The target was the DUF1292 domain-containing protein from Clostridium: MGDYKIIQIIPNTKEIYSEYISEENGDFTLPIVCFALVEYDDGSRKVIPMDIDVDGTVGPKGSDFIGITNYKIGKL

The starting antibody Fv, numbered sequentially along each chain, was: VH: EVQLVQSGAEVKKPGESLRISCKGSGYDFELSNMEWVRQMPGKGLEWMGDILVLLLFTNYSPSFQGHVTISADKSISTAYLQWSSLKASDTAMYYCARPYYQPGTLGKYWGQGTLVTVSS VL: DIVMTQTPLSLPVTPGEPASISCKSSQSLYDSYRGKNLLTWYLQKPGQSPQLLIYWASRRASGVPDRFSGSGSGTDFTLKISRVEAEDVGVYYCQNEKGAHHTFGQGTKLEIK

Predicted complex (target, then binder):
Amino acid sequence: MGDYKIIQIIPNTKEIYSEYISEENGDFTLPIVCFALVEYDDGSRKVIPMDIDVDGTVGPKGSDFIGITNYKIGKL
Amino acid sequence: EVQLVQSGAEVKKPGESLRISCKGSGYDFELSNMEWVRQMPGKGLEWMGDILVLLLFTNYSPSFQGHVTISADKSISTAYLQWSSLKASDTAMYYCARPYYQPGTLGKYWGQGTLVTVSS
Amino acid sequence: DIVMTQTPLSLPVTPGEPASISCKSSQSLYDSYRGKNLLTWYLQKPGQSPQLLIYWASRRASGVPDRFSGSGSGTDFTLKISRVEAEDVGVYYCQNEKGAHHTFGQGTKLEIK
Repeated sequence: MGDYKIIQIIPNTKEIYSEYISEENGDFTLPIVCFALVEYDDGSRKVIPMDIDVDGTVGPKGSDFIGITNYKIGKL
Repeated sequence: EVQLVQSGAEVKKPGESLRISCKGSGYDFELSNMEWVRQMPGKGLEWMGDILVLLLFTNYSPSFQGHVTISADKSISTAYLQWSSLKASDTAMYYCARPYYQPGTLGKYWGQGTLVTVSS
Repeated sequence: DIVMTQTPLSLPVTPGEPASISCKSSQSLYDSYRGKNLLTWYLQKPGQSPQLLIYWASRRASGVPDRFSGSGSGTDFTLKISRVEAEDVGVYYCQNEKGAHHTFGQGTKLEIK
């Protein structure tokens, strides 16, 4: 199984954040802008959060992602 | 502290309906997933499915699709597993589980289990 | 679905000696977005709920003794116990968390000879 493909974008209407813990950046959050419905090669599906990084890049949860929160940590 | 407390043991007959519950506390229930795991007597763990509570999006193992229903009620921080018509082969221990986060580690909380016995 | 295969299924061990359990997946568990192998190990002691030992293939959960270590990547993973103690008796499971369906291995029963 390789990576998945995005088949649908689901709007986020809540003030929620992806939380990360990394050695380089410590504990921080990024805003969740939407969710993606993804499909794997075997036809199975999952919903994952999409956040926006400080440089404006929108993507699926990245390295060191640990969960979704309703609080903000660090700088956007 | 995070706790998952499951409903009590059940003794049922084939064909009866059943809903068991898993109440989460000590965290924001809506922002976490909840998984259900079956363990038949003397057997291994089987992943049944999960629910993304935030969107009420459910995902089922093919072995359980159409046989069970996973749901949640955000207002009382409770996830459910239910059968419309039990079979004797549904006799098992059922666990709920969720991931949790602490600084520097990722973990998993498990409920205490609900024993379901289905016999004539 | 990703099939998880554990070997051995039964592992009798003399206390104080090492133990090794293999878990192989039918597909890679490496998640390029997280940069981690999404393979988890559990111990279920007799009469208890499962407890987390290792996540991301190699990271020990809080409170797990350092005699437990996980290794491997892609499709091949190993749990090692450097010196087995009596309290380590139980069934060990690996779990895939890469796919949409988080499948378990069959379990490895560790027992004292």

All structures and effects on binding were computed with a model, not measured.

## Trial 1: heavy 55

Swapping L to V at heavy position 55 was predicted to impair binding, so the starting design remained the template. Heavy L55 had rested against target F35, whereas V only grazed target F35 and V47. The shorter side chain probably could not fill this hydrophobic patch.

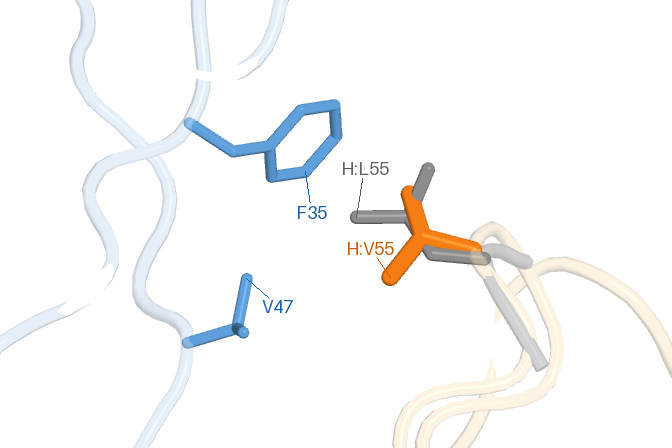
Heavy L to V at position 55, with the old side chain gray, the new one orange, and target F35 and V47 blue. Each close-up shows one of several predicted models, with close polar atoms joined by dashes; the text counts only contacts that most of the models share.

## Trial 2: light 33

With Y to D at light position 33, the design was predicted to bind better and became the template. D kept the contacts with target Y4 and P60, lost a backbone hydrogen bond to target S63, and gained a hydrogen bond to target Y4. A small acceptor may suit that residue's hydroxyl better than another ring does.

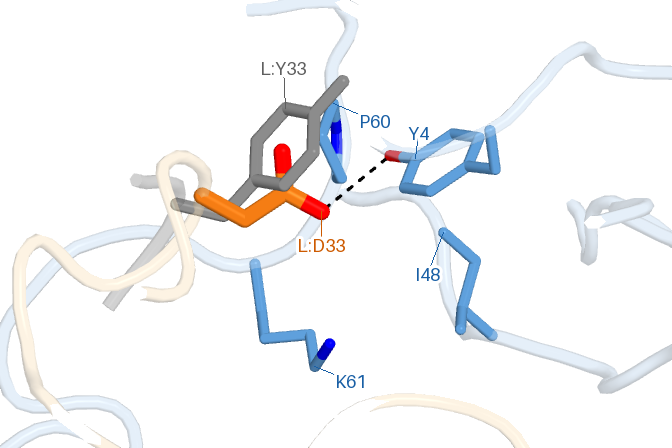
Light Y to D at position 33, beside target Y4, I48, P60 and K61.

## Trial 3: heavy 30 and 54, light 99

Heavy E to Y at position 30, heavy L to V at position 54 and light G to E at position 99 together scored far below the template. Heavy E30 had formed a salt bridge with target K14, heavy L54 had lain against target K14 and F35, and the light G99 backbone had hydrogen-bonded to target K46. The variant could not be placed reliably, so its contacts offered no explanation.

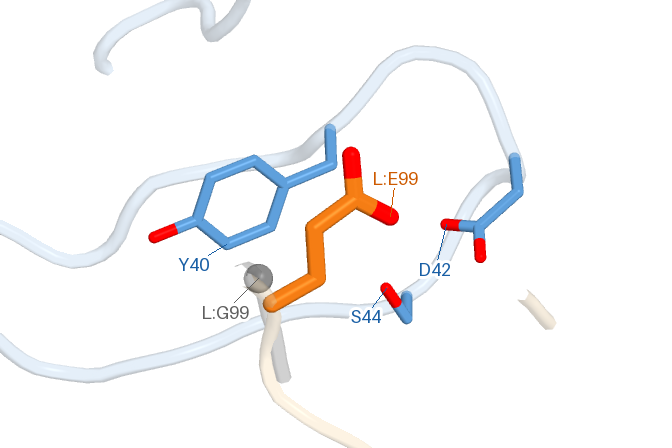
Light G to E at position 99, with target Y40, D42 and S44.

## Trial 4: heavy 57, light 32 and 34

Combining heavy F to P at position 57, light S to K at position 32 and light R to Q at position 34 was expected to hurt binding. Heavy F57 had covered target L37, R45, K46 and V47, while P merely brushed V47. Nearby, heavy N59 lost its hydrogen bond to the target R45 backbone. Light K32 gained a salt bridge with target D3, but light Q34 gave up contact with target K61 and F65. The lost packing may have outweighed the new charge pair.

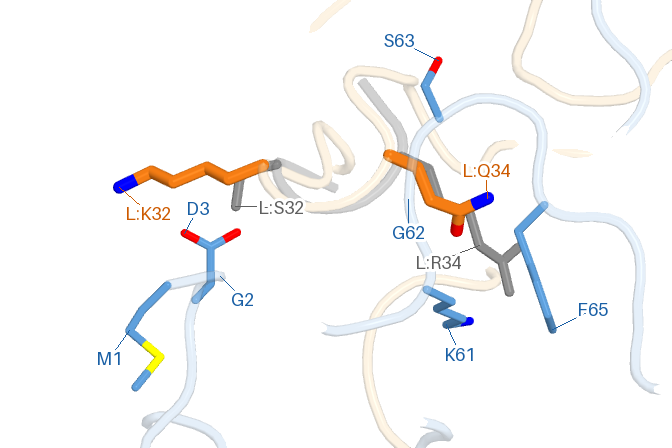
Light R to Q at position 34 and S to K at position 32, near target D3, K61, S63 and F65.

## Trial 5: heavy 59 and 103

A heavy-chain pair, N to Y at position 59 and P to V at position 103, scored below the template. Heavy Y59 leaned on target K46 and hydrogen-bonded to the backbone of target V47 instead of R45. Heavy V103 lost the contacts that P had made with target I68 and T69, and heavy L106 left target I66. Loosening that hydrophobic stretch was a plausible cost, though neither swap was isolated.

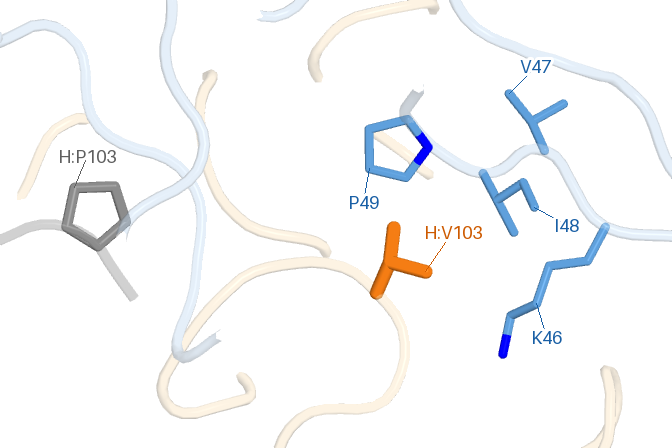
Heavy P to V at position 103, with the old binder overlaid on the new pose and target K46, V47, I48 and P49 drawn.

## Trial 6: heavy 105

T to S at heavy position 105 left predicted binding essentially unchanged and was not kept. Neither side chain made a lasting contact with the target.

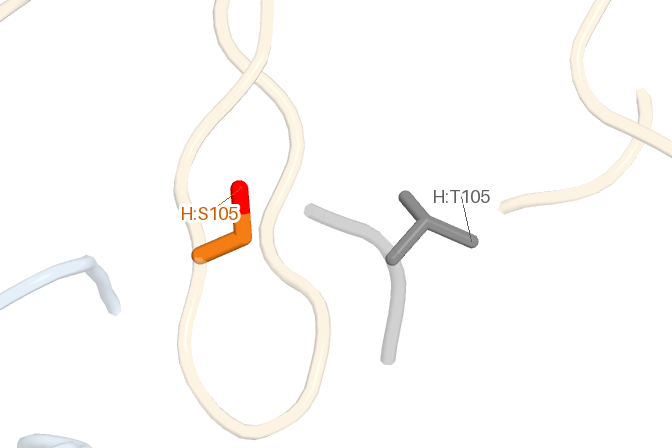
Heavy T to S at position 105, with the old binder overlaid on the new pose and no target residue near enough to draw.

## Trial 7: heavy 54, light 100 and 102

The design carrying heavy L to N at position 54, light A to G at position 100 and light H to S at position 102 was predicted to bind far worse. Heavy N54 hydrogen-bonded to target K14 but no longer covered target F35. Light G100 traded packing against target Y40 and S44 for a backbone hydrogen bond to S44, and light S102 lost a faint contact with target K46. As in trial 3, a large drop accompanied the removal of heavy L54, which suggested, without proving, that it mattered.

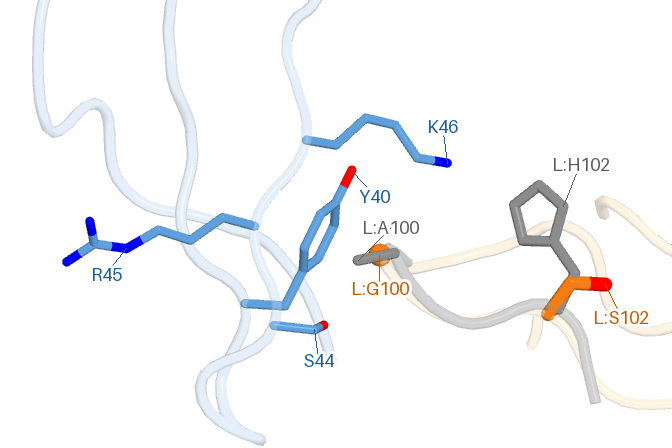
Light A to G at position 100 and H to S at position 102, near target Y40, S44, R45 and K46.

## Trial 8: heavy 55

L to D at heavy position 55 scored below the template. The pose changed, and a salt bridge with target R45 replaced the contact with target F35. Together with trial 1, this implied a need for both reach and hydrophobicity here.

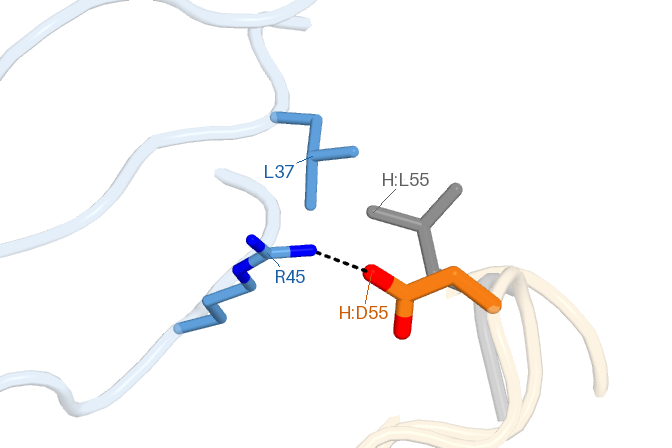
Heavy L to D at position 55, near target L37 and R45, with the old binder overlaid on the new pose.

## Trial 9: heavy 52 and 105, light 102

Heavy L to F at position 52, heavy T to S at position 105 and light H to Y at position 102 were jointly predicted to improve binding, and all entered the template. Where heavy L52 had reached only target V47, the larger ring also met target F35 and I68. Light Y102 turned a glancing contact with target K46 into a hydrogen bond. Heavy S105 just skimmed target I21 and had been neutral alone, so one or both aromatic swaps probably supplied the gain.

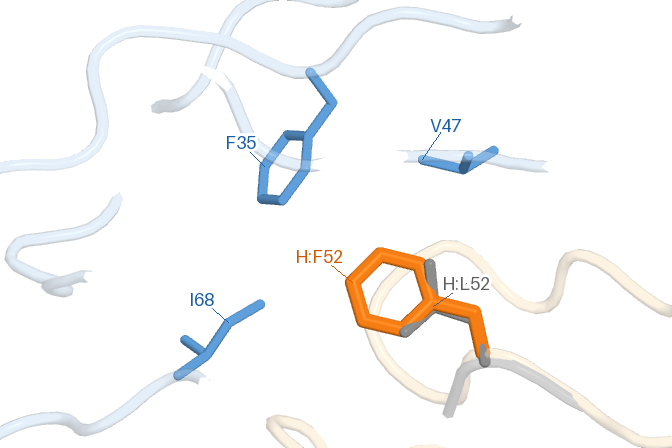
Heavy L to F at position 52, among target F35, V47 and I68.

## Trial 10: light 31

D to E at light position 31 scored about level with the template and was dropped. Unlike D, the longer E formed a salt bridge with target K61, and light D33 gained one as well. These contacts brought no evident benefit, perhaps because water competes well for surface charges.

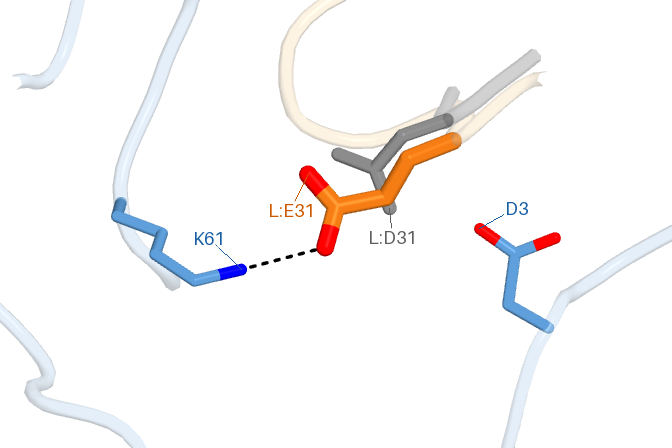
Light D to E at position 31, with target D3 and K61.

## Trial 11: heavy 57

On its own, F to L at heavy position 57 was predicted to impair binding. The ring's broad contact with target L37, R45, K46 and V47 shrank to faint touches on target I10 and V47. As P had also suggested, this surface seemed to need a large, flat side chain.

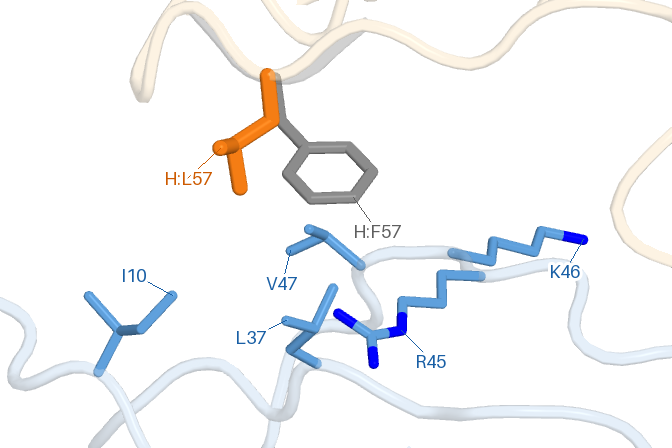
Heavy F to L at position 57, beside target I10, L37, R45, K46 and V47.

## Trial 12: heavy 28

D to N at heavy position 28 was expected neither to help nor to hurt, and the template stood. A hydrogen bond to target N70 faded to a marginal contact, so it probably contributed little.

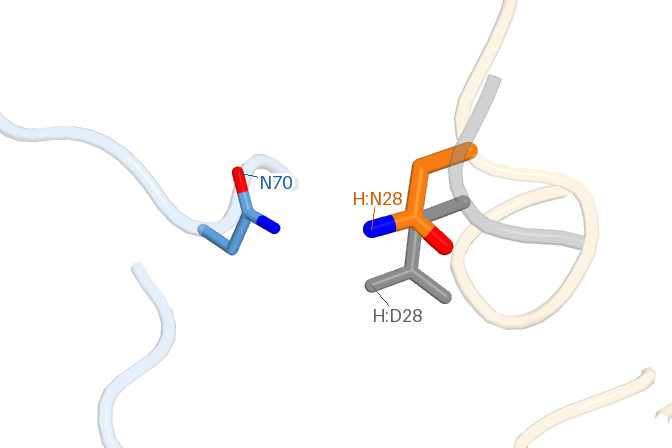
Heavy D to N at position 28, next to target N70.

## Trial 13: light 56 and 99

In the light chain, W to S at position 56 and G to Q at position 99 scored roughly even with the template and were not adopted. Removing the ring cost contacts with target D64 and I66. Light Q99 lost the backbone hydrogen bond to target K46, but lay against target Y40 and hydrogen-bonded to target D41. Gains and losses may have cancelled.

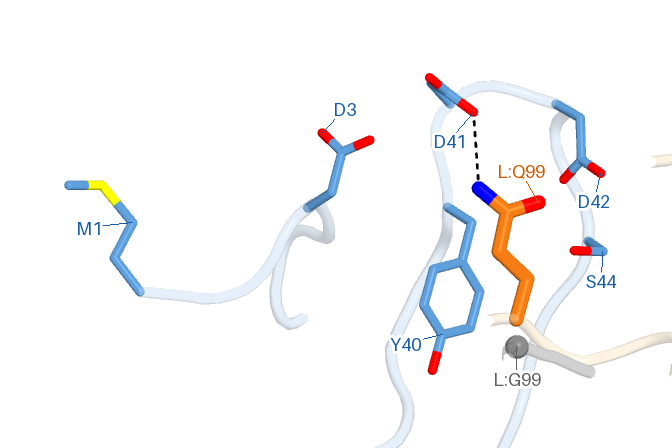
Light G to Q at position 99, near target Y40, D41, D42 and S44.

## Trial 14: heavy 28, 55 and 101

With the heavy swaps D to N at position 28, L to T at position 55 and Y to K at position 101, the design was predicted to bind worse. Heavy N28 again loosened from target N70, while heavy K101 left target G67 and formed salt bridges with target E19 and D27. Heavy T55 lost the hold that L had on target I10 and F35. Given trials 1 and 8, that loss was the likeliest cause.

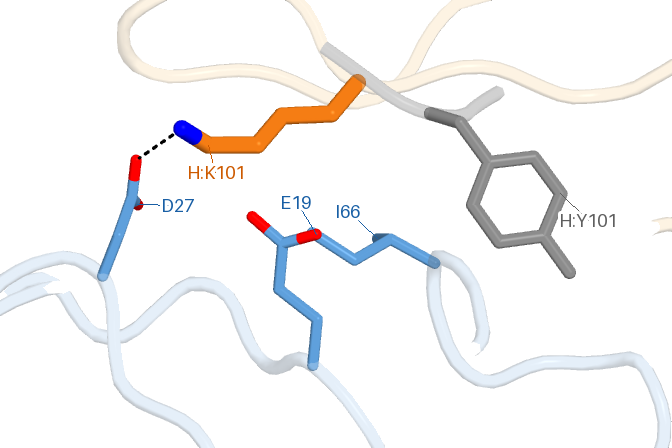
Heavy Y to K at position 101, near target E19, D27 and I66, with the old binder overlaid on the new pose.

## Trial 15: light 34 and 100

Light R to N at position 34, paired with light A to N at position 100, scored below the template. Light N34 hydrogen-bonded to the backbone of target D64 and F65 rather than to S63. Light N100 stayed on target Y40, reached target K46 and hydrogen-bonded to target S44. However, heavy N59 lost its bond to target R45 and light D33 left target P60, so the new contacts may have disturbed the fit elsewhere.

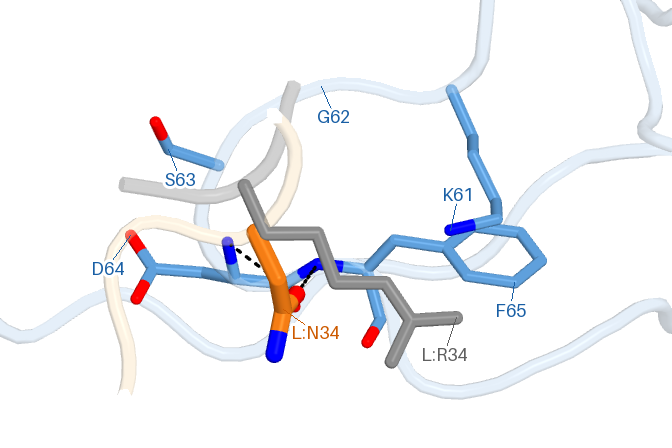
Light R to N at position 34, beside target K61 through F65.

## Trial 16: light 35 and 101

G to R at light position 35 and H to R at light position 101 were together expected to help binding, and both joined the template. Light R35 brushed target S63, where G had made no steady contact, and light R101 grazed target D42 as well as S44. Elsewhere, light R59 gained a salt bridge with target E23. Added positive charge may have suited the nearby acidic residues, but such faint direct contacts did not explain the gain.

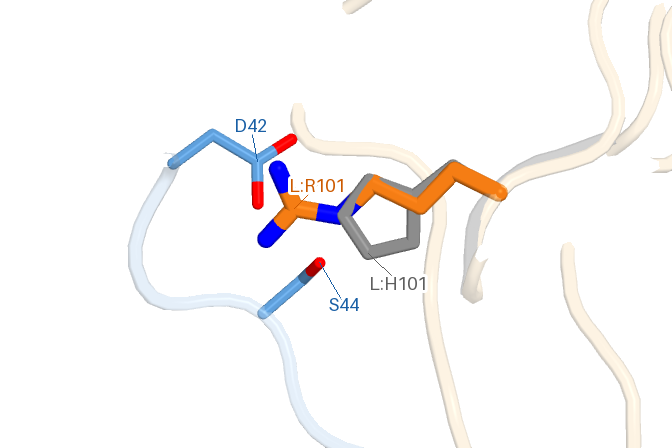
Light H to R at position 101, with target D42 and S44.

## Trial 17: heavy 28

Repeated on the new template, D to N at heavy position 28 scored about the same and was not kept. The hydrogen bond to target N70 again lapsed. The bridge between light R59 and target E23 also vanished, which argued against it as the source of the previous gain.

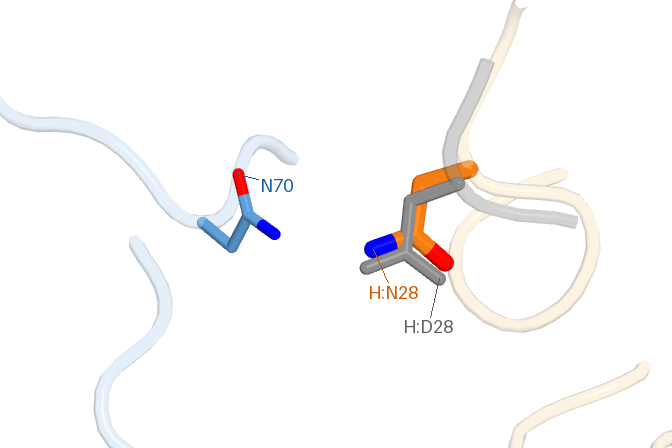
Heavy D to N at position 28, beside target N70.

## Trial 18: heavy 33 and 101, light 31

Heavy N to D at position 33, heavy Y to R at position 101 and light D to E at position 31 made no clear difference to predicted binding, so the template stayed. Heavy position 33 had no stable target contact before or after. Heavy R101 left target E19, lay along target I66 and G67, and hydrogen-bonded to the I66 backbone. Light E31 and D33 paired with target K61, again without a net benefit.

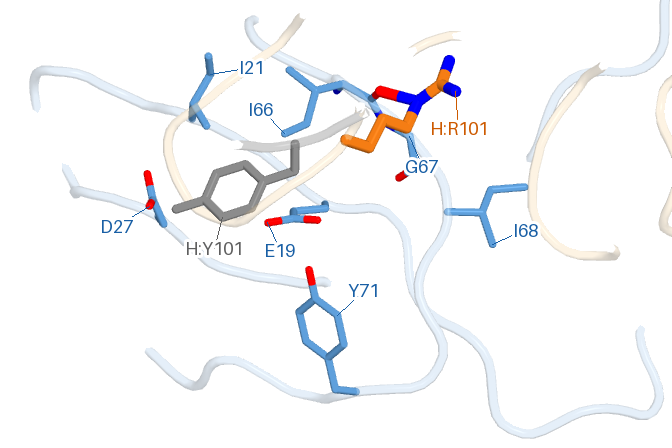
Heavy Y to R at position 101, near target E19, D27, I66 and G67.

## The final design

The best design came from trial 16 and was predicted to bind far better than the start: VH: EVQLVQSGAEVKKPGESLRISCKGSGYDFELSNMEWVRQMPGKGLEWMGDIFVLLLFTNYSPSFQGHVTISADKSISTAYLQWSSLKASDTAMYYCARPYYQPGSLGKYWGQGTLVTVSS VL: DIVMTQTPLSLPVTPGEPASISCKSSQSLYDSDRRKNLLTWYLQKPGQSPQLLIYWASRRASGVPDRFSGSGSGTDFTLKISRVEAEDVGVYYCQNEKGARYTFGQGTKLEIK

Its new residues were heavy F52 and S105 and light D33, R35, R101 and Y102.

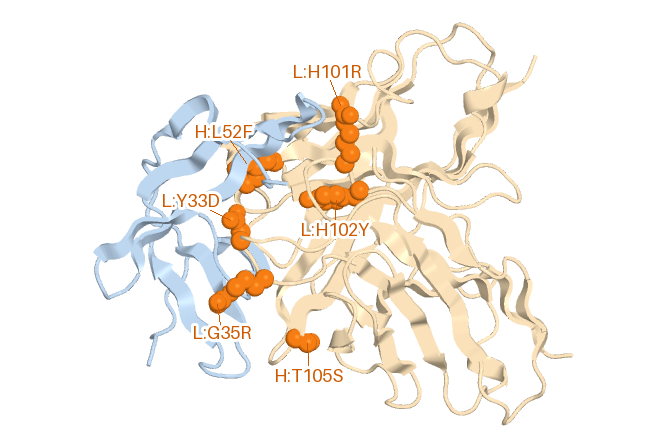
The final complex, with the target pale blue, the binder pale orange and the side chains changed from the start as orange spheres.

## What the target favored

The predictions favored large hydrophobic side chains in heavy CDR2, set against the target strands bearing I10, F35, L37, V47 and I68. Single swaps supported heavy L55 and F57, while the case for heavy F52 and L54 rested on combined swaps. In the light chain they favored a small hydrogen-bond acceptor, D33, beside target Y4. Light Y102, bonded to target K46, and the positive light R35 and R101 were favored as parts of combinations.

Heavy positions 28 and 105 and light position 31 tolerated conservative swaps, and extra salt bridges to target K61 brought no predicted gain. Replacements of light R34 or A100 appeared only in losing combinations, which warranted caution. Above all, the predictions argued against smaller or more polar side chains at heavy 55 and 57, and probably 54, even in exchange for a hydrogen bond or salt bridge.